# Learning from single and paired mutations in a nanobody against a bacterial UPF0102 protein

The target is UPF0102 protein G01um101424_129, and the binder is a nanobody. Residues are numbered sequentially along each chain.

Target sequence: MPKVFTSEKQKIGEIGENIAVKFLVKQGFSILDRNYTKKWGEIDIIAEKDNKLYFIEVKSVSRLNLDDVSQETLDQYNPEDNMHPWKLKRLSRTIQTYLLSRNVPEEKEWQFDLLIVFLSLKDKNAKIKVVKDIIL

Starting nanobody: QVQLQESGGGLVQSGGSLRLSCAASRNISSFYQMGWYRQAPGNQRELVASIFRYDVIFYVDSVKGRFTISRDIAENTVYLQMNSLNPEDTAVYYCKGKLKENGKRYSYWGKGTQVTVSS

Here is the predicted structure of the unmutated complex.
């Protein structure tokens, strides 16, 4: 869907998502789908590793540089503060739609992860925090 | 150990209604997913309906509009209201619950309750 936002915000989101995909591929994931969209919700990345499905939300956070993004800063960041219950409900619904529509076996393991991409356009670098296995 | 106990099955005429209950030995809020499955003679066990956190609900097409899954945290029970029953709904109905404990995911099944729909 076209976005009405500024081109810089859209660019940051696109860059962050591409960085997340490269990170996942480097970690041995196969990318099955991107931007899986239904009327009620969207999943940014659907991936598989070791016969397990991963539903992944990507959040991009732009900084002038990453010198201020220390390990203490990453540890203090609480991404759940930005994931309201209505978003979690829509994500859960979209995940279940995918599983049913693709006839994914009941015994197939899956999880939902949040990848936070801290990026600097100036320094052309990124740091990633992975919040694993968020129960929806 | 976690135990799930189904009740409310029985014999009913076509077009009738039944309400199944699934009582849990552990606080039902600790399950991230609960659901109803059924198995007719000679068939594999199949999903009927699922309920997730935040009351996200899914039904298979054959029961959509006729069956309603719900839960009551205070009664520690998951329900399946079955309306407009027909003979093809005849099966043993099983409750299933999924929870995560110490980083591991577990699934538990009830023993089942028979539902028979006569023409």
């Amino acid at each position: 869907m076209p976005k009405v936002f500024t081109s810089e915000k859209q660019k940051i989101g696109e860059i962050g998502e591409n960085i997340a995909v490269k990170f996942l591929v480097k970690q041995g994931f196969s990318i099955l789908d991107r931007n899986y969209t239904k009327k009620w919700g969207e999943i940014d990345i659907i991936a598989e590793k070791d016969n397990k499905l991963y539903f992944i939300e990507v959040k991009s956070v732009s900084r002038l540089n990453l010198d201020d993004v220390s390990q203490e800063t990453l540890d203090q960041y609480n991404p759940e503060d930005n994931m309201h219950p209505w978003k979690l409900k829509r994500l859960s619904r979209t995940i279940q739609t995918y599983l049913l529509s693709r006839n994914v076996p009941e015994e197939k393991e899956w999880q939902f992860d949040l990848l936070i991409v801290f990026l600097s356009l100036k320094d052309k670098n990124a740091k990633i925090k992975v919040v694993k296995d968020i129960i929806l | 150990q976690v135990q799930l106990q189904e009740s409310g099955g029985g014999l009913v005429q076509s077009g009738g209604s039944l309400r199944l209950s699934c009582a849990a030995s552990r606080n039902i809020s600790s399950f991230y997913q609960m659901g109803w499955y059924r198995q007719a003679p000679g068939n594999q066990r199949e999903l009927v309906a699922s309920i997730f956190r935040y009351d996200v609900i899914f039904y298979v097409d054959s029961v959509k509009g006729r069956f309603t899954i719900s839960r009551d945290i205070a009664e520690n029970t998951v329900y399946l209201q079955m309306n407009s029953l027909n003979p093809e709904d005849t099966a043993v109905y099983y409750c299933k619950g999924k929870l995560k404990e110490n980083g591991k995911r577990y699934s538990y099944w009830g023993k089942g309750t028979q539902v028979t729909v006569s023409s």

All structures here are models, and every verdict on binding is a prediction based on a computed score of the interface, not a measurement.

## Step 1: F52G

F52G, in CDR2, ranked about the same as the starting design, so the reference stayed unchanged. F52 had rested against the target's Q96, while G52 had no clearly placed contact. Glycine has no side chain to replace the lost one, so the level result suggests that the phenylalanine had been contributing little.

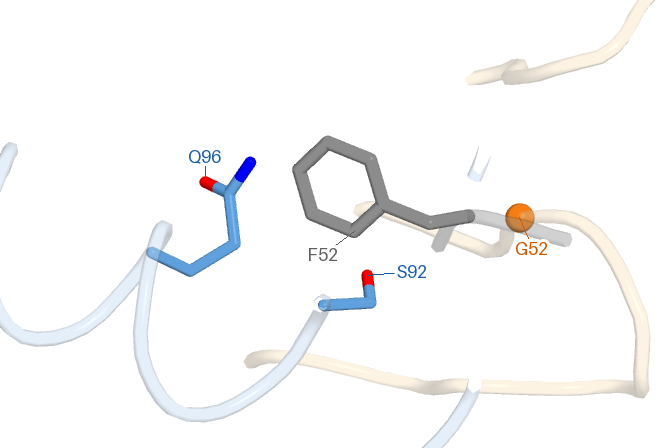
Close-up of F52G, with the old side chain in gray, the new residue in orange and target residues S92 and Q96 in blue. Here and below, any dashes link polar atoms that lie close in one sampled model; only those that persist from model to model count as bonds in the text.

## Step 2: F52R/S107A

This step paired F52R in CDR2 with S107A in CDR3. The double mutant ranked far higher than the reference and replaced it. F52 had touched only target Q96; R52 lay against target W110, and its side chain hydrogen-bonded to the backbone of L136. Position 107 had no steady target contact before or after. A likely reason for the gain is that arginine is long and polar enough to do both jobs, though this pair alone could not rule out a share for S107A.

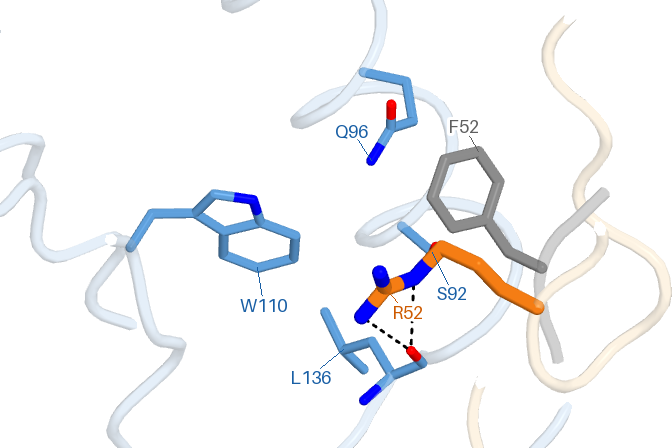
Close-up of F52R with target residues S92, Q96, W110 and L136.

## Step 3: R52F

R52F put the original phenylalanine back while keeping A107. The modelled interface deteriorated, and the reference kept R52. The contact with target W110 and the hydrogen bond to the L136 backbone both disappeared, and F52 returned to target Q96. This isolates position 52: arginine was predicted to be better there than phenylalanine, probably because phenylalanine's side chain cannot hydrogen-bond in the same way.

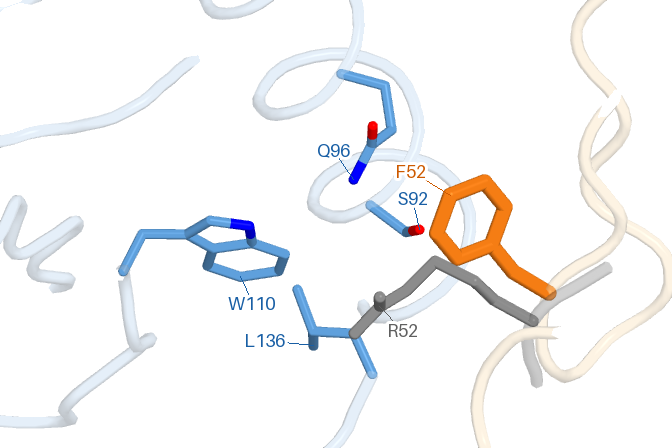
Close-up of R52F with target residues S92, Q96, W110 and L136.

## Step 4: K100Y

With K100Y, in CDR3, the predicted effect was positive, and Y100 joined the reference. K100 had formed a salt bridge with target D133, hydrogen-bonded to that residue's backbone and touched I135. Y100 kept only the I135 contact. Losing a salt bridge might look costly, but the larger aromatic side chain may suit the hydrophobic I135 better than lysine's charged chain did.

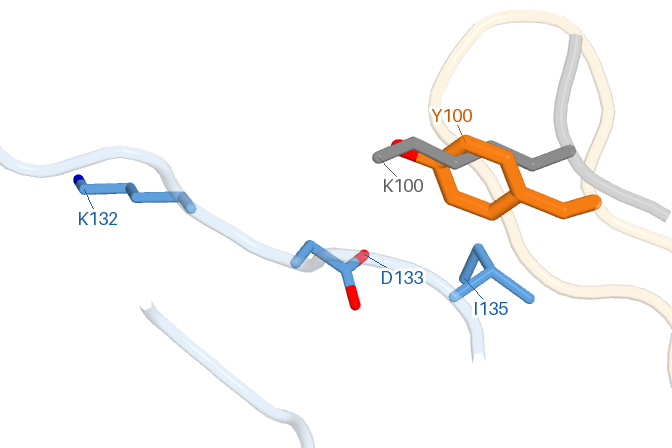
Close-up of K100Y with target residues K132, D133 and I135.

## Step 5: N102G

N102G, also in CDR3, made essentially no difference to the ranking, and the reference was retained. Neither N102 nor G102 had a steady contact with the target. Elsewhere, the binder's F58 gained a contact with target Q96, but this brought no clear predicted benefit. The simplest reading is that side chain 102 sits outside the working interface.

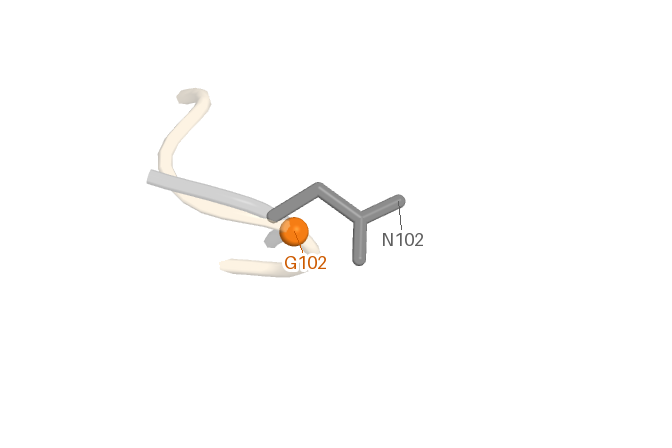
Close-up of N102G, where no target residue is close enough to be drawn.

## Step 6: Y54H/R105Q

Y54H in CDR2 was combined with R105Q in CDR3. Together they were predicted to destabilize the complex strongly, and the reference stood. Y54 had covered target P85, L88 and K89; H54 had no reliable placement. R105 had made a salt bridge with target D133, despite sitting near the like-charged K52 of the target, and Q105 lost that bridge. Glutamine is neutral, so it cannot replace the charge pairing, but the two mutations' shares of the damage cannot be separated.

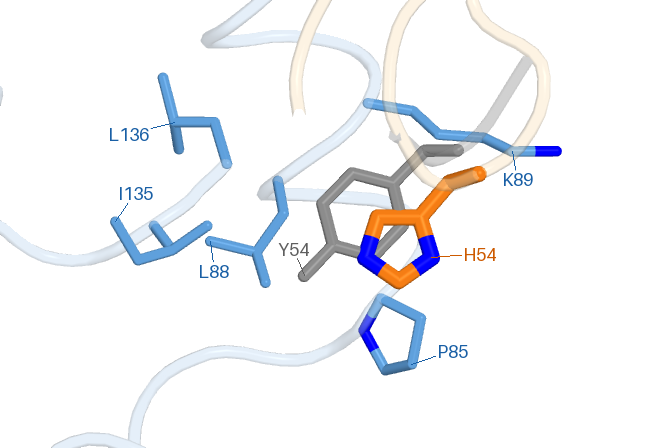
Close-up of Y54H with target residues P85, L88, K89, I135 and L136.

## Step 7: R52L/Y100L

Here both positions changed earlier, 52 and 100, became leucine. The pair ranked far lower, and neither mutation was kept. L52 still touched target Q96 but lost W110 and the hydrogen bond to the L136 backbone, which leucine's nonpolar side chain cannot make. L100 still reached I135. Nearby, Y54 lost its contact with target K89 and V56 lost S92, while F58 gained Q96. Keeping a hydrophobic contact at each position was evidently not enough, though the pair does not show which leucine hurt more.

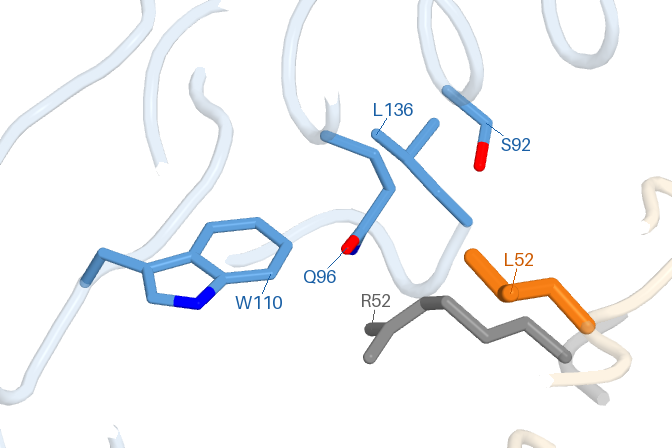
Close-up of R52L with target residues S92, Q96, W110 and L136.

## Step 8: R52T/Y54L

R52T and Y54L, both in CDR2, made the modelled interface much worse, so the reference did not move. R52 had contacted target Q96 and W110 and hydrogen-bonded to the L136 backbone; Y54 had covered P85, L88 and K89. Neither T52 nor L54 had a dependable position in the model. Threonine is much shorter than arginine, and leucine lacks tyrosine's aromatic ring, so both changes could plausibly have contributed.

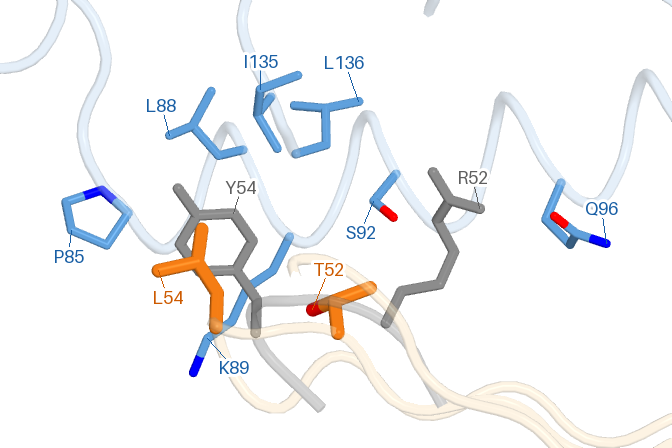
Close-up of R52T and Y54L with target residues P85, L88, K89, S92, Q96, I135 and L136.

## Step 9: Q33Y

Q33Y, in CDR1, ranked higher than the reference and was carried forward. Q33 had no steady contact with the target, and Y33 only grazed target E106. That is too little to explain the improvement, so the cause remains open.

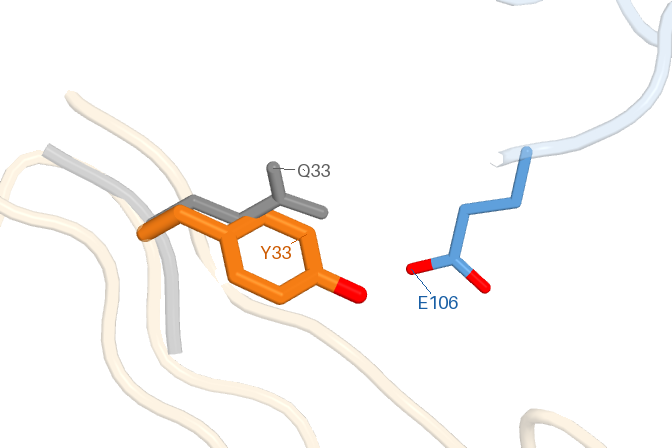
Close-up of Q33Y with target residue E106.

## Step 10: I57A/F58T

I57A and F58T, neighbors in CDR2, left the predicted ranking about level, and the reference was not replaced. Position 57 lacked a steady target contact in both versions. At 58, threonine kept the contact with target L100 that phenylalanine had made, and R52 gained one with W110. The retained L100 contact may be why shrinking F58 cost so little.

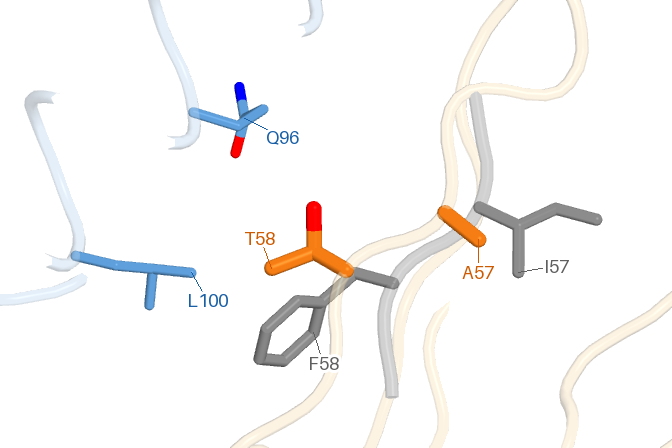
Close-up of I57A and F58T with target residues Q96 and L100.

## Step 11: R53Y/Y54D

Another CDR2 pair, R53Y and Y54D, was predicted to destabilize the complex severely. The reference was unchanged. R53 had hydrogen-bonded through its side chain to the backbone of target I135 and touched I135 and L136, while Y54 had covered P85, L88 and K89. Neither replacement was placed with confidence. Aspartate could in principle attract the positive K89, but it is small and charged, a poor substitute for tyrosine's broad ring. The R53Y share is unknown.

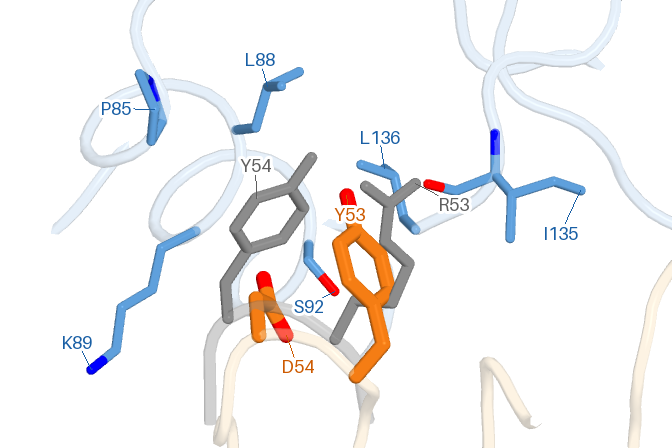
Close-up of R53Y and Y54D, laid onto the earlier design's pose, with target residues P85, L88, K89, S92, I135 and L136.

## Step 12: Y54K/Y100E

Y54K in CDR2 and Y100E in CDR3 had a strongly negative predicted effect together, and neither entered the reference. The tyrosines' contacts, with target P85, L88 and K89 at one site and I135 at the other, were no longer reliably modelled. Charge offers a plausible reason: K54 would face the like-charged K89, and E100 would sit near the negative D133.

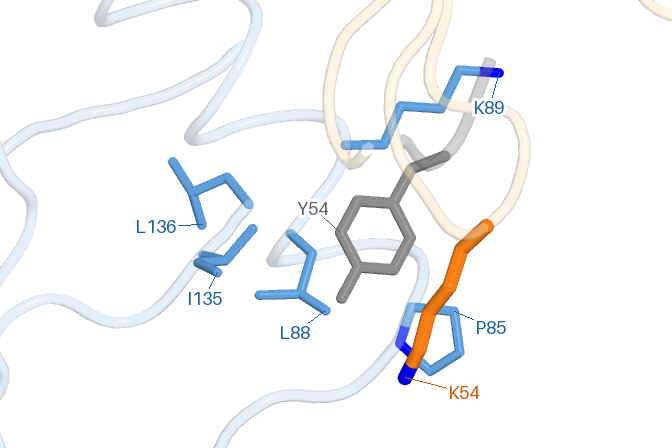
Close-up of Y54K with target residues P85, L88, K89, I135 and L136.

## Step 13: K104E

K104E, in CDR3, reversed a charge yet ranked about the same, leaving the reference in place. Neither side chain had a steady target contact, which fits the flat result.

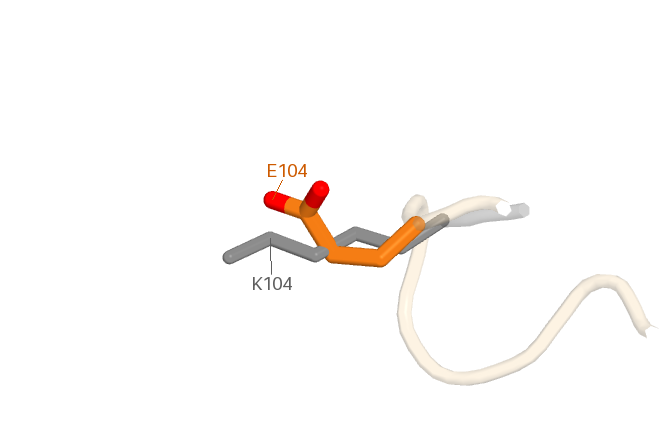
Close-up of K104E, where no target residue is close enough to be drawn.

## Step 14: Y54Q/Y100R

Y54Q and Y100R together ranked lower, and the reference held. Q54 kept its contacts with target P85 and K89 but lost L88. R100 still touched I135 and added a salt bridge and a backbone hydrogen bond with D133. Meanwhile, R52 gained W110 but lost Q96 and its hydrogen bond to the L136 backbone. The added charge pairing did not offset the other changes, perhaps because glutamine covers the hydrophobic L88 less well.

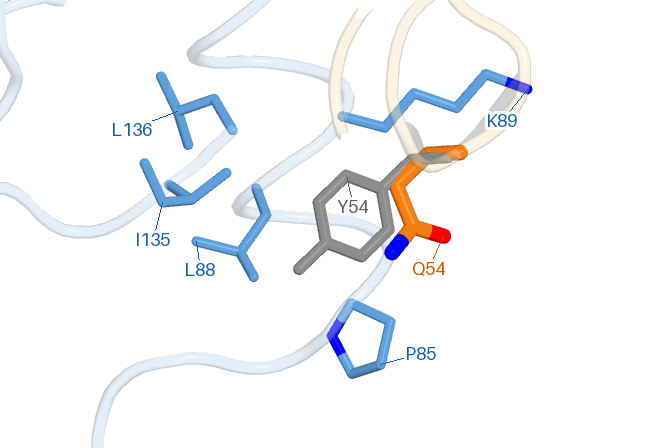
Close-up of Y54Q with target residues P85, L88, K89, I135 and L136.

## Step 15: Y33H/Y100N

Y33H in CDR1 and Y100N in CDR3 gave a much poorer predicted interface, and the reference survived. H33 lost the slight touch on target E106, and N100 kept only a marginal one on I135, although R105 gained a contact there. Asparagine is smaller and more polar than tyrosine, which may weaken its fit against I135; the part played by Y33H is unresolved.

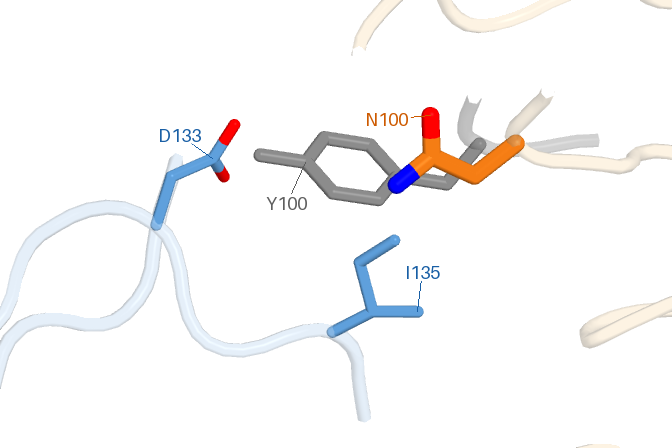
Close-up of Y100N with target residues D133 and I135.

## The best design

The overall best is the design from step 9, carrying Q33Y, F52R, K100Y and S107A. It ranked far higher than the start, with moderate confidence in its modelled interface.

Final nanobody: QVQLQESGGGLVQSGGSLRLSCAASRNISSFYYMGWYRQAPGNQRELVASIRRYDVIFYVDSVKGRFTISRDIAENTVYLQMNSLNPEDTAVYYCKGKLYENGKRYAYWGKGTQVTVSS

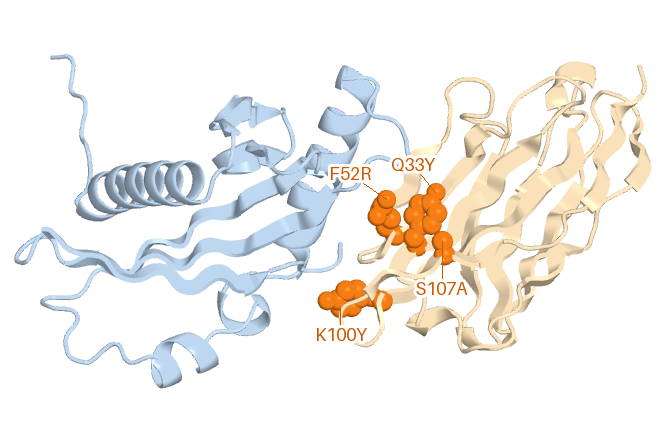
The whole final complex, with the target in pale blue, the binder in pale orange and the side chains that differ from the start as orange spheres.

## What this target wants from a binder

The predictions favor a long, polar, positively charged side chain at 52, where arginine can reach Q96 and hydrogen-bond to the L136 backbone. Phenylalanine was worse in a direct test; leucine and threonine failed only within pairs.

At 54, they favor keeping tyrosine against P85, L88 and K89. Histidine, leucine, aspartate, lysine and glutamine all accompanied losses, but always with a second mutation. At 100, tyrosine against I135 beat lysine directly, while leucine, glutamate, arginine and asparagine appeared only in losing pairs.

Tyrosine at 33 is favored over glutamine, for reasons the contacts do not show. R53 and R105 are worth keeping for their contacts with I135, L136 and D133, though neither was tested alone. Y37 and K96, both contacting E106, were never varied.

Positions 102 and 104 appear tolerant of the changes tried, as does the 57/58 pair. The main things to avoid are giving up the aromatic rings at 54 and 100, and assuming that an added salt bridge will make up for losing them.